# Shaping a minibinder for HybG

The target is the bacterial hydrogenase-2 operon protein HybG.

Target sequence: MRSMCLAVPIKVVEVLEGQMAIGEQMGVQVEFSTALLGAVQLGDYVLVHTGIAIETLDEADAQETLSIWNELNSTLGS

Starting binder sequence: SMFSEEVRREARRIIREIAEVWDRVEEAYENNEDVYEAIEEAARDLLEKLERLAEIAPELVEEFGDRIIMSFLMLVREILRAHQ

Folding the sequences together gives this model.
């Protein structure tokens, strides 16, 4: 529950050739492979492990996860 | 796509299982369990899962296998550093 349910979604910001993409995760851009997914589009949310996208999330699930992270970050402050 | 739909689905399942290997090691540390035993079991499990992945998608293991192994070793290093 803790680690899998709290994985930080990555928002696709650029689709590259060769089944690769760039996404944004908490303000940092990361590159990953999309070879195991169907077509990905700008604005899609994905979960990535070791550079390989393994799951797409709908926006509601992604925003729910991001909301938890934002709440946690605001309470930790320091 | 270079992979069939069935291969993609099974490869995603195996990689999810690989990700869970990380979780088990972290959970053992957090729960004050024997981290050395957990690391040994996780390493065996990881190698078995990488072997399964290589059977259906050898190109993924060729391209990402070193990254997967190094990521696991970095976790082990962090756990052992914190355990001392």
């Amino acid at each position: 529950m803790r680690s899998m349910c709290l994985a930080v979604p990555i928002k696709v910001v650029e689709v590259l050739e060769g089944q690769m993409a760039i996404g944004e995760q908490m303000g940092v851009q990361v590159e990953f492979s999309t070879a195991l997914l169907g077509a990905v589009q700008l604005g899609d949310y994905v979960l990535v492990h070791t550079g390989i996208a393994i799951e797409t999330l709908d926006e509601a699930d992604a925003q729910e996860t991001l909301s938890i992270w934002n709440e946690l970050n605001s309470t930790l402050g320091s | 796509s270079m992979f069939s739909e069935e291969v993609r689905r099974e490869a995603r399942r195996i990689i999810r299982e690989i990700a869970e290997v990380w979780d088990r090691v972290e959970e053992a540390y957090e729960n004050n369990e024997d981290v050395y035993e957990a690391i040994e079991e996780a390493a065996r499990d990881l190698l078995e899962k990488l072997e399964r992945l290589a059977e259906i998608a050898p190109e993924l293991v060729e391209e990402f296998g070193d990254r997967i192994i190094m990521s696991f070793l970095m976790l082990v290093r962090e756990i052992l550093r914190a355990h001392q």

All structures and binding outcomes described here were computed, and none was measured in an assay.

## Round 1

Phe3→Tyr, Arg8→Gln and Ile68→Val together were predicted to diminish binding sharply. In the starting binder, the first template, Phe3 lay against target Ala35 and Leu36, Arg8 against Leu36, and Ile68 against Thr50. The variant had no reliable bound arrangement. Tyrosine's hydroxyl may suit that nonpolar loop surface poorly, but the three replacements cannot be judged separately here.

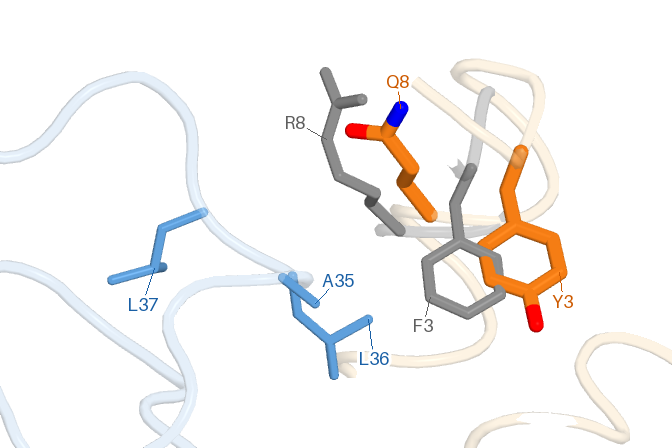
Arg8→Gln and Phe3→Tyr, overlaid on the template's pose near target Ala35, Leu36 and Leu37, with old side chains gray, new ones orange and target residues blue. These views use one predicted model apiece and draw its polar contacts as dashes; the text goes by what most predictions agree on, which may be fewer bonds.

## Round 2

With Arg16→Gln and Glu30→Val, the modelled interaction became much weaker. Binder Arg16 had hydrogen-bonded to the backbone of target Ile54 and formed a salt bridge with target Glu55, while binder Glu30 had paired with target Arg2. Removing both charges may explain why no dependable complex emerged.

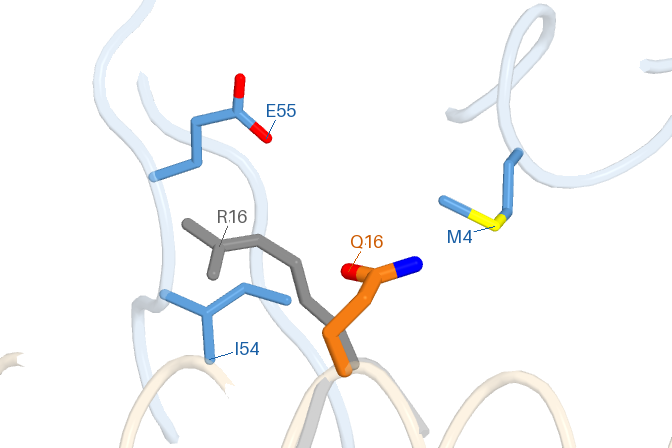
Arg16→Gln, overlaid on the template's pose near target Met4, Ile54 and Glu55.

## Round 3

The combination of Arg8→Gln, Ile15→Val and Arg67→His outperformed the template in silico. Gln8 kept the contact with target Leu36 and added hydrogen bonds to the backbone of Ala35 and Leu37, a role that suits an amide, which can both donate and accept them. The smaller Val15 retained target His49 and Ile54 but lost Ile52, and His67 stayed against Thr50. Binder Met2 also gained a backbone hydrogen bond to target Gln19.

The added hydrogen bonds plausibly helped, though no replacement was tested alone. All three entered the template.

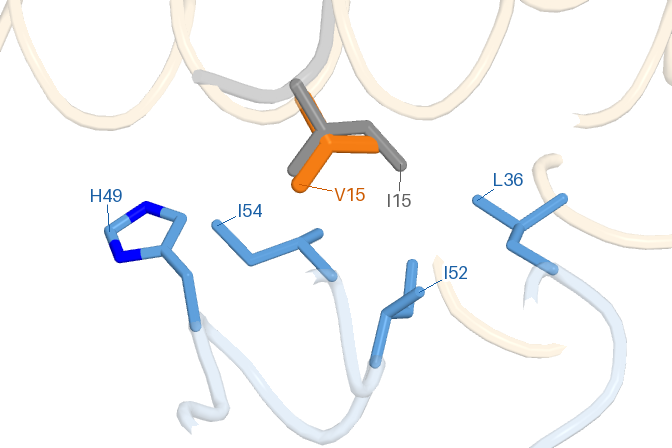
Ile15→Val with target Leu36, His49, Ile52 and Ile54.

## Round 4

Glu27→His, Leu60→Ile, Phe64→Met and Ser71→Ala had a strongly negative predicted effect. In the template, Glu27 formed a salt bridge with target Arg2, Leu60 touched Leu36 and Ile52, Phe64 covered Ser33, Gly51 and Ile52, and Ser71 grazed Thr50. The variant could not be placed with confidence. The lost charge or altered branching at position 60 might have contributed.

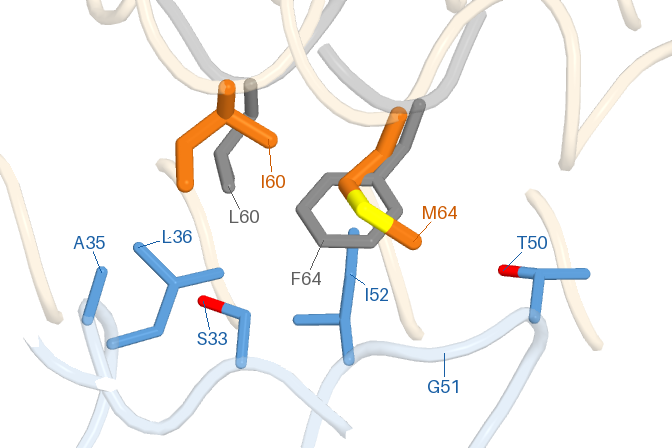
Phe64→Met and Leu60→Ile near target Ser33, Leu36, Gly51 and Ile52.

## Round 5

A variant carrying Phe3→His and Glu63→Lys underperformed badly in silico. Binder Glu63 had only brushed target Met20, whereas Phe3 had rested on Ala35 and Leu36. No convincing complex was found. As in round 1, a more polar ring at position 3 accompanied the setback, suggesting a preference for a nonpolar one, although the charge reversal could also have mattered.

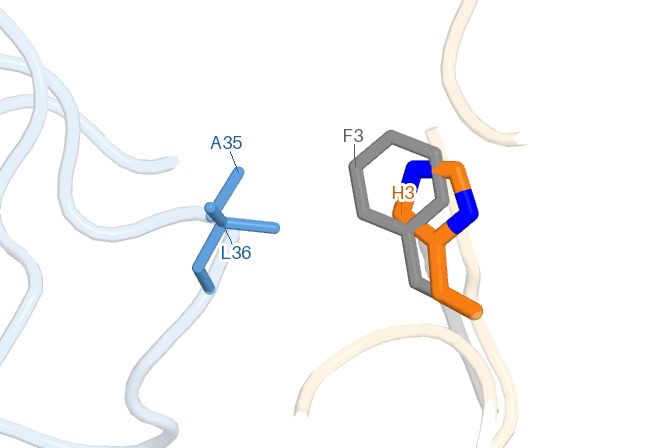
Phe3→His beside target Ala35 and Leu36.

## Round 6

Ile18→Leu, Ala19→Val and Glu26→Asp were predicted to diminish binding. Leu18 made fuller contact with target His49 than isoleucine had, but Val19 kept only His49, where alanine had also touched Met4. The shorter Asp26 lost glutamate's faint contacts with target Met1, Arg2 and Ser3. Closer packing at one position may not have compensated for a looser hold on the target's N-terminus.

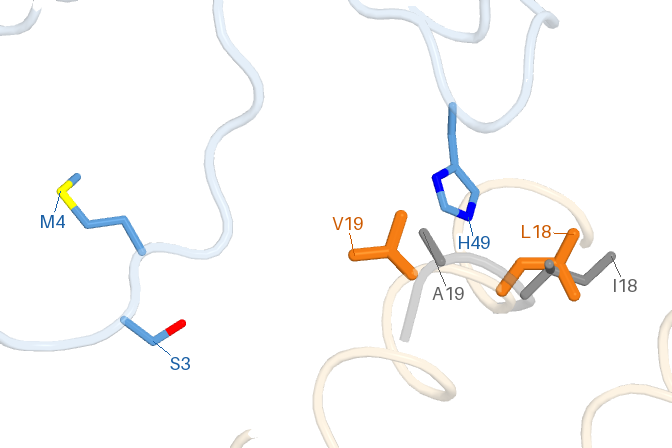
Ala19→Val and Ile18→Leu near target Ser3, Met4 and His49.

## Round 7

After Ala19→Leu, Glu30→Ala, Glu63→Gln and Ile68→Tyr, the modelled interaction was far weaker. The two glutamates had been marginal, skimming target Met1 and Met20, respectively. Binder Ala19 had fitted against target Met4 and His49, and Ile68 against Thr50. Both were enlarged considerably, so crowding is a plausible cause, though no trustworthy complex was available to confirm it.

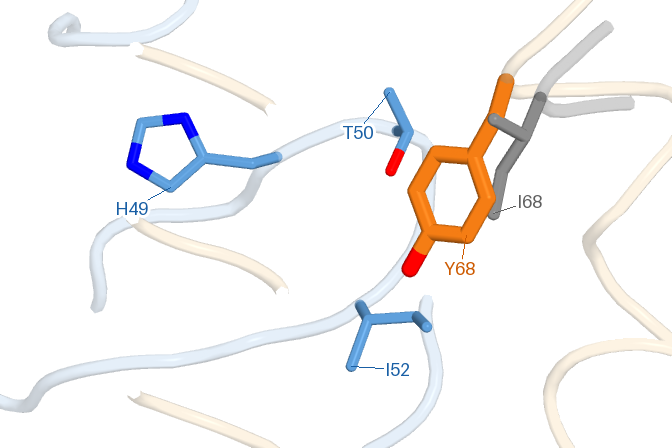
Ile68→Tyr near target His49, Thr50 and Ile52.

## Round 8

The predicted effect of Val15→Thr, Asp23→Glu, Glu26→Tyr and Leu60→Met was severely negative, and the binding geometry became uncertain. Threonine introduced a hydroxyl where valine had met target His49 and the hydrophobic Ile54. Binder Asp23 had touched target Arg2 and hydrogen-bonded to Ser3, including its backbone, an arrangement that an extra methylene could upset. Glu26's light N-terminal contacts and Leu60's packing with target Leu36 and Ile52 were also at stake.

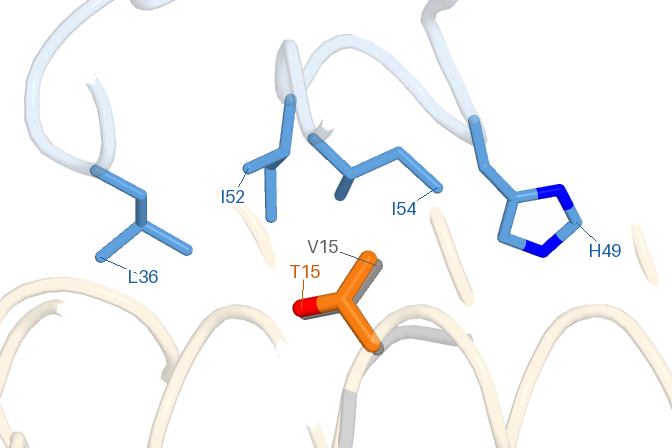
Val15→Thr, overlaid on the template's pose near target Leu36, His49, Ile52 and Ile54.

## Round 9

Ala11→Gly and Val15→Ile were predicted to boost binding, and both were carried forward. Gly11 only grazed target Leu36, against which alanine had packed. Ile15, the starting residue restored, touched Ile54 but no longer His49. These reduced contacts do not explain the gain. One possibility is that trimming position 11 made room for the larger side chain one helical turn away.

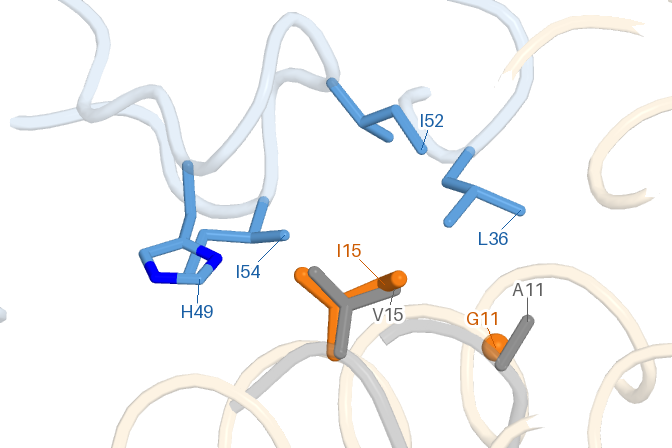
Val15→Ile and Ala11→Gly with target Leu36, His49, Ile52 and Ile54.

## Round 10

Together, Gln8→Val, Arg16→Tyr, Glu26→Arg and Leu60→Met made the modelled interaction much weaker, leaving no well-defined complex. Valine could not reproduce Gln8's side-chain hydrogen bonds to the backbone of target Ala35 and Leu37, and tyrosine was an unlikely substitute for Arg16 at the Ile54 backbone. Arg26 put a positive charge where glutamate had lain against target Arg2, while Met60 altered a contact with Leu36. Any of these could have contributed.

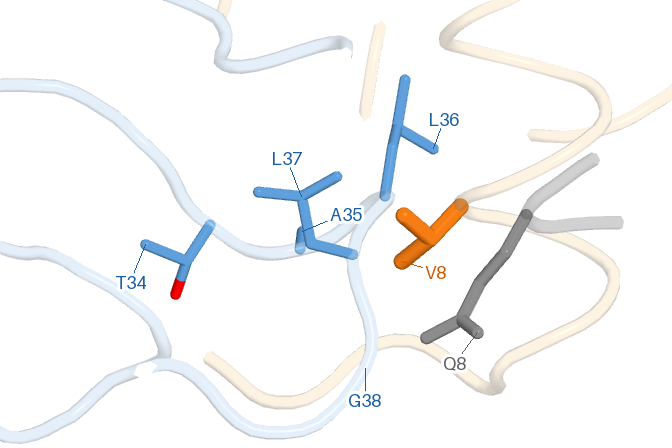
Gln8→Val, overlaid on the template's pose near target Ala35, Leu36 and Leu37.

## Round 11

Arg12→Lys with His67→Ala underperformed the template by a wide margin in silico. Lys12 preserved arginine's packing against target Leu36 and Ile54 but lost its hydrogen bond to the Leu36 backbone. Ala67 no longer held contact with target Thr50, and binder Trp22 lost that contact too. The binder thus appeared to loosen at two sites, and keeping the positive charge at position 12 did not prevent the decline.

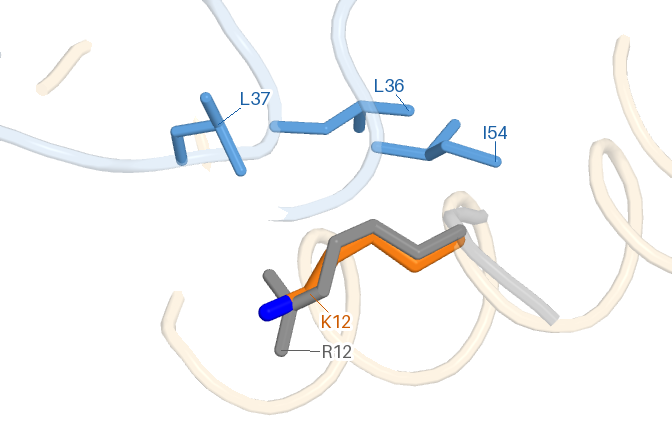
Arg12→Lys beside target Leu36, Leu37 and Ile54.

## Round 12

Trp22→Phe, Glu55→Arg, Phe64→Met and Ile68→Val had a positive predicted effect, and all four joined the template. Phe22 still met target His49 and Thr50, Met64 still covered Ser33, Gly51 and Ile52, and Val68 remained on Thr50. Binder residue 55 had no persistent target contact before or after, and binder Phe3 lost its contact with Leu36.

The contacts offer no clear explanation, although smaller or more flexible side chains may have settled better around target Thr50 and Gly51. Val68 and Met64 had belonged to the setbacks of rounds 1 and 4, showing that a group's outcome need not apply to each member.

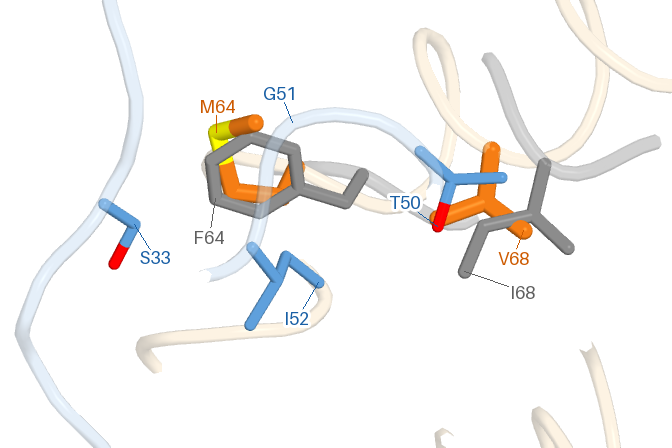
Phe64→Met and Ile68→Val with target Ser33, Thr50, Gly51 and Ile52.

## Round 13

Val7→Leu and Ile18→His were predicted to diminish binding greatly. The original residues had only skimmed target Leu36 and His49, respectively, yet the variant lacked a credible bound position. Such faint contacts do not account for so large a loss; the replacements may instead have disturbed the binder's own helix packing.

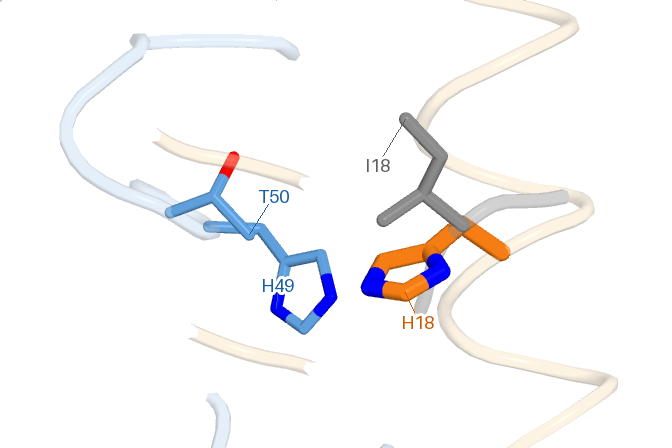
Ile18→His near target His49 and Thr50.

## Round 14

The modelled interaction weakened drastically with Gly11→Val, Phe22→Tyr and Val68→Ser, and the binder's placement became unreliable. Valine added bulk where glycine had lain close to target Leu36. Tyr22 added a hydroxyl to the ring that had met target His49 and Thr50, and Ser68 offered Thr50 less nonpolar surface than valine. Crowding and poorer hydrophobic packing were both possible causes.

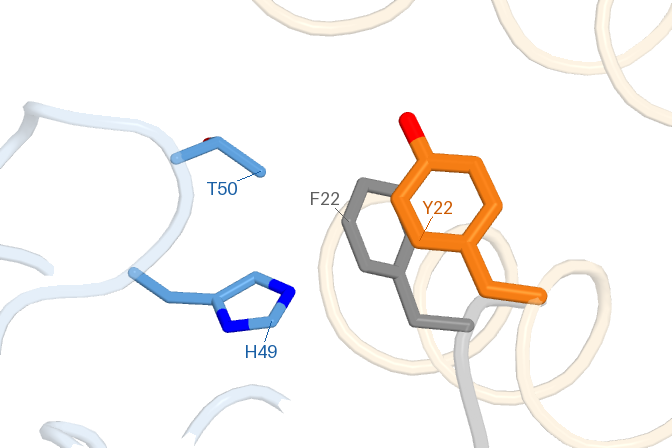
Phe22→Tyr beside target His49 and Thr50.

## Round 15

For Met2→Asn, Gln8→Asp, Arg12→Lys and Ile18→Lys, the predicted effect was heavily negative. Binder Met2 had packed against and hydrogen-bonded to target Gln19, while Ile18 had grazed His49. No secure complex formed in the prediction. Aspartate is shorter than Gln8 and lacks its side-chain hydrogen-bond donor, and Lys12 had already missed the target Leu36 backbone in round 11, so the grip on that loop probably suffered.

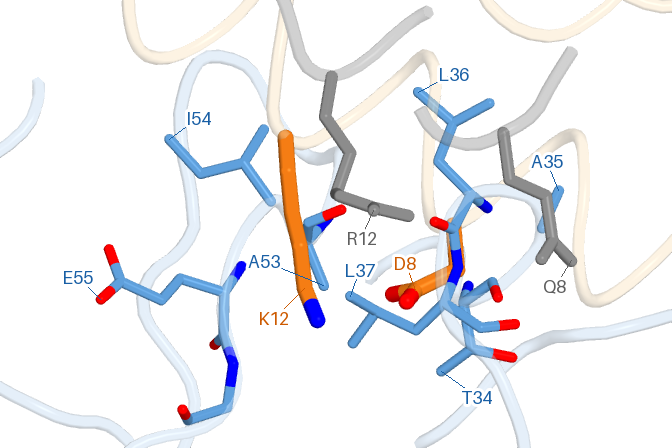
Gln8→Asp and Arg12→Lys, overlaid on the template's pose near target Ala35, Leu36, Leu37 and Ile54.

## Round 16

Gln8→Met, Gly11→Tyr, Arg12→Asp and Leu75→Tyr underperformed markedly in silico, with no confidently placed complex. The first and third replacements removed the groups that had hydrogen-bonded to the backbone of target Ala35, Leu36 and Leu37, and Tyr11 put a large ring where glycine had brushed Leu36. Binder Leu75 had made no lasting target contact, making the changes at the loop the likelier cause.

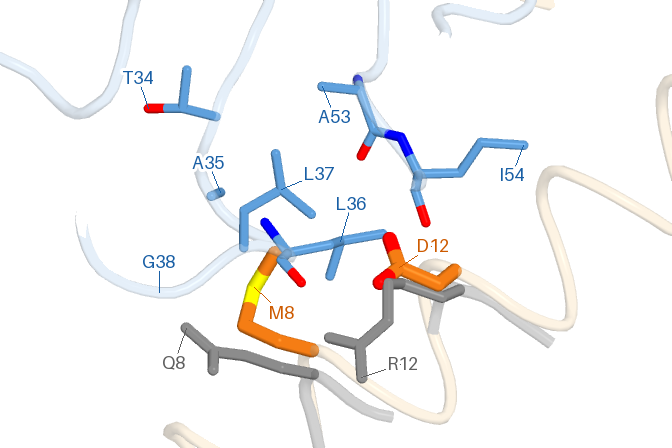
Gln8→Met and Arg12→Asp, overlaid on the template's pose near target Ala35, Leu36, Leu37 and Ile54.

## What the predictions favor

The template from round 12 was the best design overall, with a confidently modelled interface and far better predicted binding than the start. It retained the new residues Gln8, Gly11, Phe22, Arg55, Met64, His67 and Val68.

Final binder sequence: SMFSEEVQREGRRIIREIAEVFDRVEEAYENNEDVYEAIEEAARDLLEKLERLARIAPELVEEMGDHVIMSFLMLVREILRAHQ

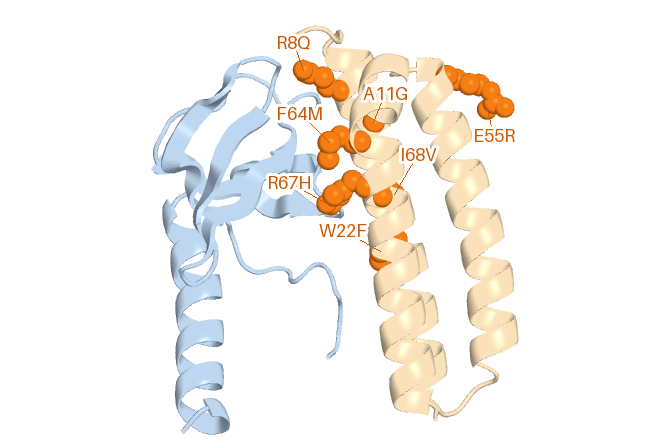
The final complex, with the target pale blue, the binder pale orange and side chains that differ from the start as orange spheres.

The predictions favored polar side chains able to reach the target's backbone: binder Gln8 at Ala35 and Leu37, Arg12 at Leu36, and Arg16 at Ile54. Between them lay a hydrophobic patch of target Leu36, Ile52 and Ile54, covered by binder Ile15, Leu60 and Met64. Around target His49 and Thr50, the favored set was binder Ala19, Phe22, His67 and Val68. At the edges, binder Met2 met target Gln19, Phe3 met Ala35, and the acidic Glu26 met Arg2.

Because replacements always came in groups, individual preferences remain inferences. The predictions argued against giving up the hydrogen-bonding side chains at binder positions 8, 12 and 16, adding bulk at 11 or 19, or introducing polar groups at 3, 15 or 68. They favored a binder that anchors to HybG's backbone and covers the neighboring nonpolar surface without crowding it.